Student: The target is the effector binding domain of a bacterial transcription activator from Planctomycetaceae: MQEFKVIPHQSIGPIHLGMLRDNVRQIFGYPNSVEQAHVKWGIHWPDRDFFFRNAFQVTYNSEFEVTHIEVASEPDYVVTFAGINVHTANPREVIAALEKLAPVDNEFREYPVNLWSPDLDLNLFRSQTNDGNFETIGISIPTS

The starting nanobody, numbered sequentially along its chain, is: EVQLVESGGGLVQAGGSLRLSCVASGITSISDYVAWYRQPPGNERDWVATIIETVTVYADSVKGRFTVSRDNAKNTLYLQMNSLEPEDTATYYCWDYDYDIWGQGTLVTVSS

Co-folded model of the target and the binder:
């Protein structure tokens, strides 16, 4: 079982923000599924690769550089942030750790289902607001 | 026992610089997750900057003016503060994530 550390502005496990798609595929092999960039309903949808039964999602810009990594729970790896298993730890402990490291935007419109930490460019998502464990953690390239 | 002690605060004119230190004792090195906070007089503690392993992130209000660094050989975390403004007046605290401890604080006063 591999440990994939989340390091904001940098990486989740071996996959780095800004990495070329070909290098991602050299590390993880052929993706389980691929979504090609397209326009649907007036919205631009980016190129994405999905790995590890679609749990590890990598989004690319038009230059095929990684812009976002979003990772769900998967038997082949564990995802940690600040030494905490994001998907199995008590969600209050995950939130507390995040808040100690940088502010969480509690006025974000999807709060608290999708927690957003703007300074870390990091999100935590869960479908349930009732103490359910987080389902995914994501990081993005800084927008400024 | 693990302790953090901040120093280097003082009175400085606007536009000036100060370098704060946070010395850790009771351990061989400062944690990979450490932060600076500040508490302006009569206000709550505000986040300033955090080291997360190999990355440092800054609050917007200090970005470009403040720099965090560390010297693991000395168990010391530094905050270099440049282009100081009166709004930077606060007691500055360092914080270690692994031990969940704060220093006693060092006061910085920036006069106009």
């Amino acid at each position: 079982m591999q440990e994939f550390k989340v390091i904001p502005h940098q990486s989740i496990g071996p996959i780095h923000l800004g990495m070329l798609r070909d290098n991602v595929r050299q590390i993880f092999g052929y993706p389980n599924s691929v979504e090609q960039a397209h326009v649907k309903w007036g919205i631009h949808w980016p190129d994405r690769d999905f790995f590890f039964r679609n749990a590890f999602q990598v989004t690319y810009n038009s230059e095929f550089e990684v812009t976002h990594i979003e990772v769900a729970s998967e038997p082949d790896y564990v995802v940690t942030f600040a030494g905490i298993n994001v998907h199995t730890a008590n969600p209050r402990e995950v939130i507390a750790a995040l808040e100690k490291l940088a502010p969480v935007d509690n006025e974000f419109r999807e709060y608290p289902v999708n927690l957003w930490s703007p300074d870390l460019d990091l999100n935590l998502f869960r479908s349930q607001t009732n103490d359910g464990n987080f389902e995914t953690i994501g990081i993005s390239i800084p927008t400024s | 026992e693990v302790q953090l002690v901040e120093s280097g605060g003082g009175l400085v004119q606007a536009g000036g610089s100060l370098r704060l230190s946070c010395v850790a004792s009771g351990i061989t090195s400062i944690s990979d997750y450490v932060a600076w906070y500040r508490q302006p007089p009569g206000n709550e503690r505000d986040w300033v900057a955090t080291i997360i392993e190999t990355v440092t992130v800054y609050a917007d209000s200090v970005k470009g003016r403040f720099t965090v660094s560390r010297d693991n050989a000395k168990n010391t975390l530094y905050l270099q503060m440049n282009s100081l403004e009166p709004e930077d007046t606060a007691t500055y605290y360092c914080w270690d994530y692994d031990y969940d401890i704060w220093g006693q604080g060092t006061l910085v006063t920036v006069s106009s």

Tutor: Every structure and outcome here comes from computational prediction, with nothing measured in an assay.

Student: The first trial is Tyr33Asn/Val55Ile. In CDR1, Tyr33 packs on the target's Ala82 and Leu101; in CDR2, Val55 lies against its Ile7 and Gln10. Should this pair be avoided?

Tutor: Yes, predicted binding drops sharply, and the model cannot place the binder reliably. Replacing an aromatic ring with a small polar group may uncover a nonpolar patch, though either mutation could be responsible.

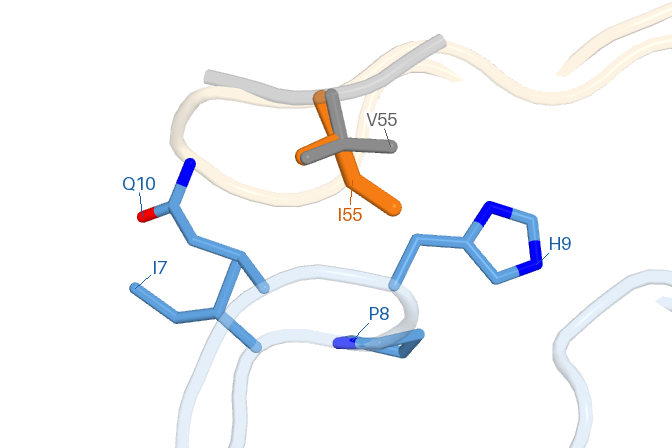
Val55Ile beside the target's Ile7, Pro8, His9 and Gln10, with the old side chain gray, the new one orange and target residues blue. Throughout, dashed lines are the polar contacts of just the one model drawn; the description keeps to bonds found in a majority of the models.

Student: Suppose Val57Glu/Tyr58Lys/Trp95Asp were present. Val57 contacts the target's His9 and Leu120, Tyr58 grazes its Asp119, and Trp95 in CDR3 covers its Lys100 and Leu101. Would the binder be poorer?

Tutor: Yes, far poorer in the prediction, with no dependable pose. Two hydrophobic contact residues become acids, which probably sit badly against the target's leucines.

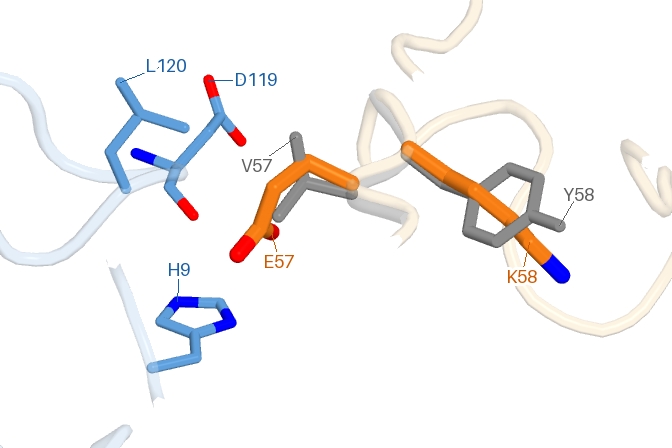
Val57Glu and Tyr58Lys, overlaid on the earlier pose, near the target's His9, Asp119 and Leu120.

Student: In CDR2, Ile52 packs on the target's Pro8 and Leu120, and Thr54 hydrogen-bonds to its Gln10. I claim Ile52Tyr/Thr54Asp and the running best bind about equally. True or false?

Tutor: False; the variant is predicted to bind far worse. Its placement is too uncertain to show whether the added bulk, the new charge or their combination is responsible.

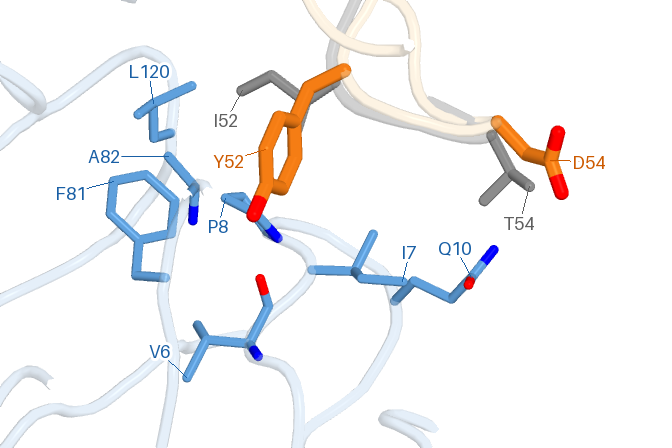
Ile52Tyr and Thr54Asp, overlaid on the earlier pose, with target residues including Pro8, Gln10 and Leu120.

Student: How does Tyr33Asp/Ile52Leu alter the interaction? It changes the binder's contacts with the target's Ala82 and Leu101, and with its Pro8 and Leu120.

Tutor: The modelled interaction is greatly diminished, and no convincing complex forms. An acid beside nonpolar side chains is a plausible cause, although leucine's different branching could also matter.

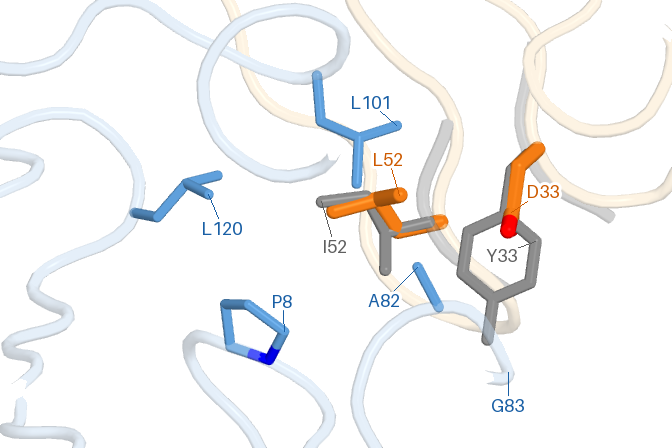
Tyr33Asp and Ile52Leu, overlaid on the earlier pose, near the target's Pro8, Ala82, Leu101 and Leu120.

Student: Is Thr28Asp/Tyr97Leu predicted to bind more strongly? Thr28 in CDR1 has no lasting target contact. Tyr97 in CDR3 packs on the target's Ala82 and Ala97 and hydrogen-bonds to that Ala82's backbone.

Tutor: No, it appears comparable, so the starting design remains the running best. Asp28 makes no steady contact, and Leu97 only brushes the target's Ala82. The tyrosine's hydrogen bond seems dispensable.

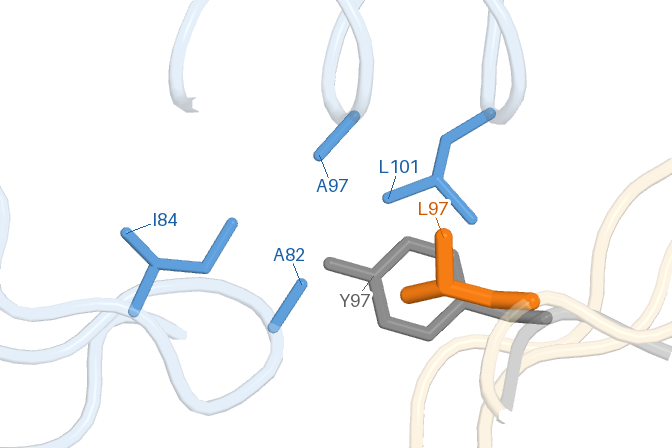
Tyr97Leu beside the target's Ala82, Ile84, Ala97 and Leu101.

Student: I only have budget for improvements. Does Ile52Tyr/Val57Ile/Asp96Glu qualify? Ile52 and Val57 both touch the target's Leu120, along with its Pro8 and His9 respectively, while Asp96 in CDR3 has no steady partner.

Tutor: It qualifies; predicted binding goes up, and this becomes the running best. Tyr52 hydrogen-bonds to the backbone of the target's Val6 and Ala82 and packs on both, plus Ile7, Pro8, Phe81 and Leu101. Ile57 keeps the valine's contacts and adds the target's Asp119. Glu96 remains unengaged, and Tyr33 loses the target's Leu101.

A ring that fills nonpolar space while its hydroxyl meets backbone groups is an attractive explanation. Still, three mutations came together, and Tyr52 fared badly alongside Asp54 earlier.

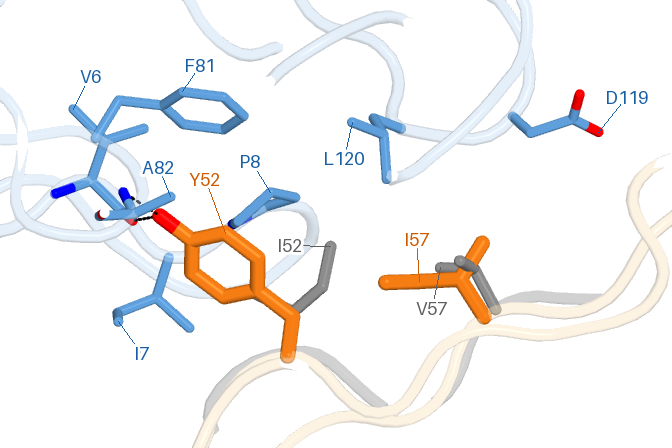
Ile52Tyr and Val57Ile among the target's Val6, Ile7, Pro8, Phe81, Ala82, Asp119 and Leu120.

Student: Should Thr54Asp/Thr56Leu be avoided? In CDR2, Thr54 now only skims the target's Ile7 and Gln10, and Thr56 has no regular contact.

Tutor: No, it boosts predicted binding, and both mutations are carried forward. Neither new residue touches the target steadily, so contacts don't explain the gain. Tyr52 and Asp54 now coexist, which suggests their earlier failure depended on the surrounding sequence.

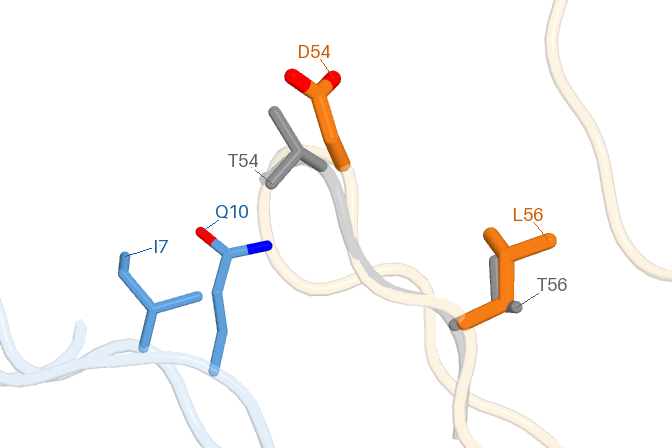
Thr54Asp and Thr56Leu with the target's Ile7 and Gln10.

Student: Suppose we add Tyr33Asn/Ala59Asp/Asp100Pro. Tyr33 rests on the target's Ala82, Ala59 in CDR2 grazes its Asp119, and Asp100 in CDR3 packs and forms a salt bridge with its Lys100. Would binding be poorer?

Tutor: Yes, it is expected to be much poorer, and the pose becomes unreliable. Losing the ring, bringing an acid near the target's Asp119 and removing the salt bridge could each contribute.

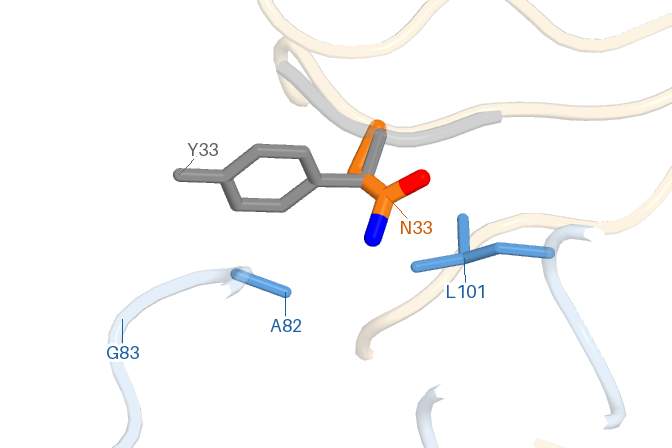
Tyr33Asn, overlaid on the earlier pose, near the target's Ala82, Gly83 and Leu101.

Student: Take Thr28Asp/Tyr97Leu on the present running best. Thr28 still lacks a partner, and Tyr97 keeps its backbone hydrogen bond and its packing at the target's Ala82 and Ala97. I claim the two designs bind about equally. True or false?

Tutor: False; the variant is predicted to bind far better and becomes the running best. Asp28 stays out of contact, but this time Leu97 packs on both target alanines. In the binder's framework, Tyr37 gains a hydrogen bond to the backbone of the target's Glu99, and both Tyr37 and Trp102 now pack on its Lys100. Perhaps the smaller leucine lets this face settle closer, but only with the intervening mutations present.

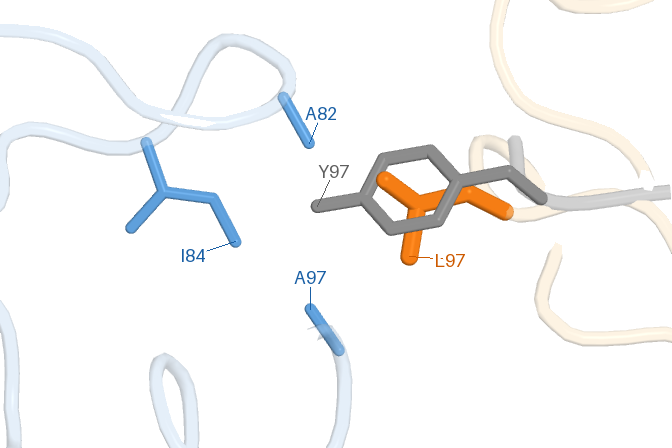
Tyr97Leu beside the target's Ala82, Ile84 and Ala97.

Student: What does Tyr33Phe/Val34Tyr do to the interaction? Tyr33 sits on the target's Ala82, and its CDR1 neighbor Val34 lightly touches the target's Leu101.

Tutor: The computed interaction is greatly diminished, with no trustworthy pose. Phenylalanine keeps the ring, so the missing hydroxyl may matter, or the bulky Tyr34 may disturb the nanobody's own packing.

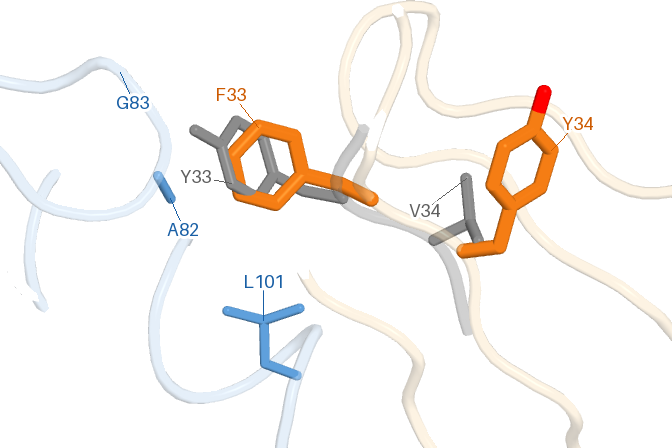
Tyr33Phe and Val34Tyr near the target's Ala82, Gly83 and Leu101.

Student: Is Tyr33Leu/Thr50Asp/Ile57Arg predicted to bind more strongly? Besides Tyr33 on the target's Ala82, it replaces Thr50 in CDR2, which packs on the target's Leu101 and hydrogen-bonds to its backbone, and Ile57, which contacts its His9, Asp119 and Leu120.

Tutor: No, it appears to bind far more weakly, and its position is unresolved. Arginine might in principle pair with the target's Asp119, but burying new charges beside leucines is probably costly.

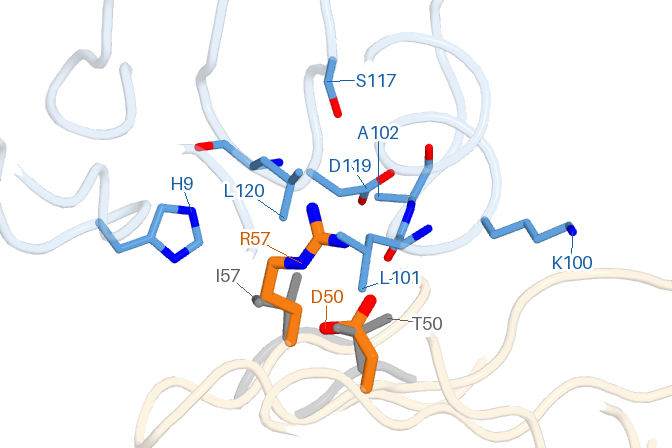
Thr50Asp and Ile57Arg, overlaid on the earlier pose, with target residues including His9, Leu101, Asp119 and Leu120.

Student: Does Tyr33Arg/Val55Leu/Tyr58Ser earn a place in my budget? Tyr33 packs on the target's Ala82, Val55 skims its stretch from Ile7 to Gln10, and Tyr58 grazes its Asp119.

Tutor: It doesn't; predicted binding falls steeply, without a settled pose. The other two positions touch only lightly, so suspicion falls on replacing Tyr33, though no trial so far changes it alone.

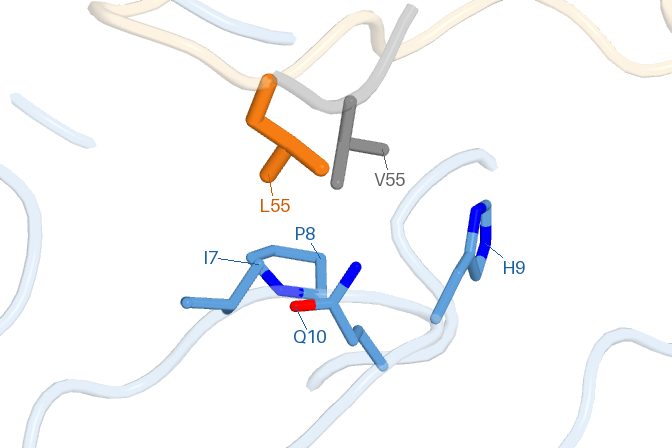
Val55Leu beside the target's Ile7, Pro8, His9 and Gln10.

Student: Should Ala35Trp/Thr50Trp be avoided? Ala35 in CDR1 just reaches the target's Lys100, and Thr50 packs and hydrogen-bonds at its Leu101.

Tutor: Yes, modelled binding drops sharply, and no reliable arrangement emerges. Two tryptophans probably overfill the space held by small residues, and the threonine's hydroxyl is gone too.

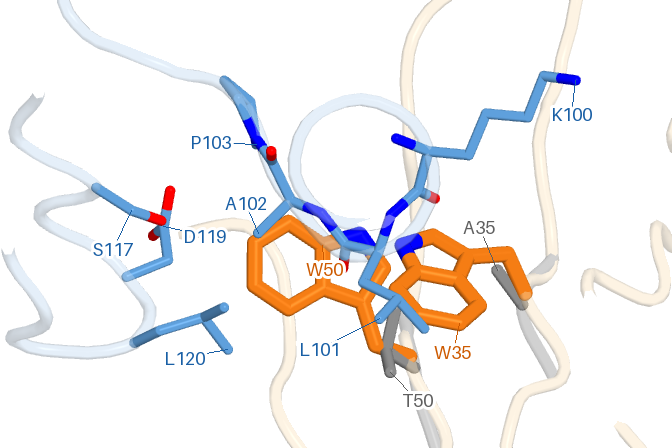
Ala35Trp and Thr50Trp, overlaid on the earlier pose, with target residues including Lys100, Leu101 and Ala102.

Student: Suppose Tyr52Val/Asp100Gln were present. Tyr52 hydrogen-bonds to the target's backbone at Val6 and Ala82 and packs on its Ile7, Pro8, Phe81, Ala82 and Leu101. Asp100 forms the salt bridge with its Lys100. Would the binder be poorer?

Tutor: Yes, much poorer by prediction. Val52 only brushes the target's Ile7 and Pro8, and Gln100 has no steady contact. Tyr33 regains the target's Leu101, but Trp95 loses it, and Leu97 leaves the target's Ala97. Valine seems too short to span this site, and neutral glutamine cannot replace the charge pair.

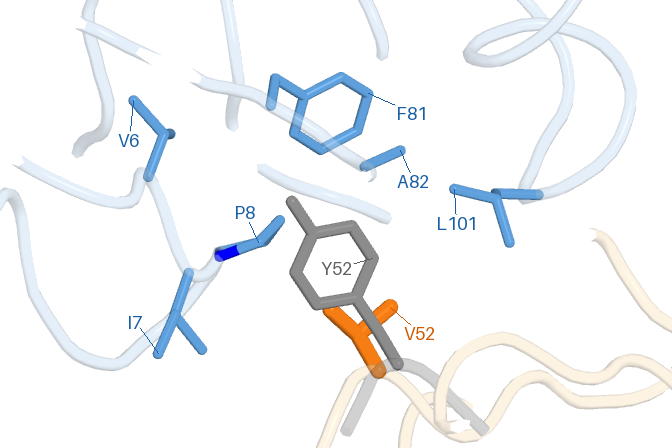
Tyr52Val among the target's Val6, Ile7, Pro8, Phe81, Ala82 and Leu101.

Student: Glu53 in CDR2 forms a salt bridge with the target's Lys5, and Leu97 packs on its Ala82 and Ala97. I claim Glu53Asp/Leu97Asn binds about as well as the running best. True or false?

Tutor: False; the variant is predicted to bind worse. Asp53 loses the salt bridge and just grazes the target's Ile7, probably for lack of reach. Asn97 trades its packing for a hydrogen bond to the backbone of the target's Ala82, and Tyr52 adds packing on the target's Val6. Those gains apparently don't cover the losses.

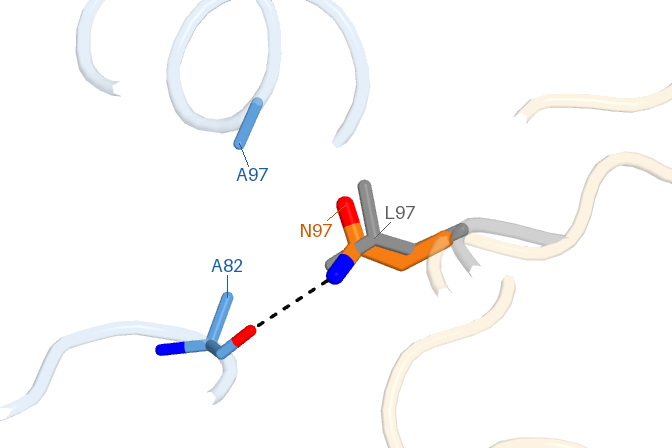
Leu97Asn beside the target's Ala82 and Ala97.

Student: Which design is best overall?

Tutor: The one carrying Thr28Asp/Ile52Tyr/Thr54Asp/Thr56Leu/Val57Ile/Asp96Glu/Tyr97Leu. It has a confidently modelled interface and is predicted to bind far better than the start: EVQLVESGGGLVQAGGSLRLSCVASGIDSISDYVAWYRQPPGNERDWVATIYEDVLIYADSVKGRFTVSRDNAKNTLYLQMNSLEPEDTATYYCWELDYDIWGQGTLVTVSS

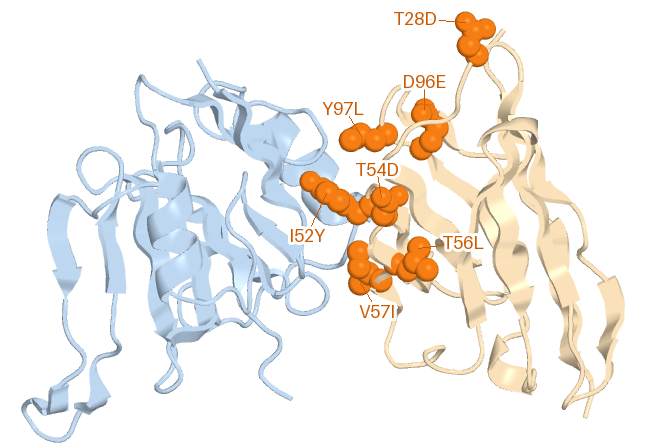
The final complex, with the target pale blue, the binder pale orange and the side chains that differ from the start as orange spheres.

Student: What does this target want from a binder?

Tutor: The predictions favor nonpolar packing combined with hydrogen bonds to the target's backbone. Around its stretch from Glu99 to Pro103, that means the binder's aromatic Tyr37, Trp47, Trp95 and Trp102 and a small Thr50. They also favor tyrosine at binder position 52, spanning the target's Val6 to Pro8, Phe81 and Ala82; hydrophobic Ile57 against its Leu120; and Leu97 against its two alanines. The binder's acidic Glu53 and Asp100 pair with the target's Lys5 and Lys100.

They disfavor replacing Tyr33, putting charges at binder positions 50, 57 or 95, crowding 35 and 50, shrinking 52, and giving up the salt bridges. Every trial changed several residues, so these preferences are inferences, and a combination that fails in one background may still help in another.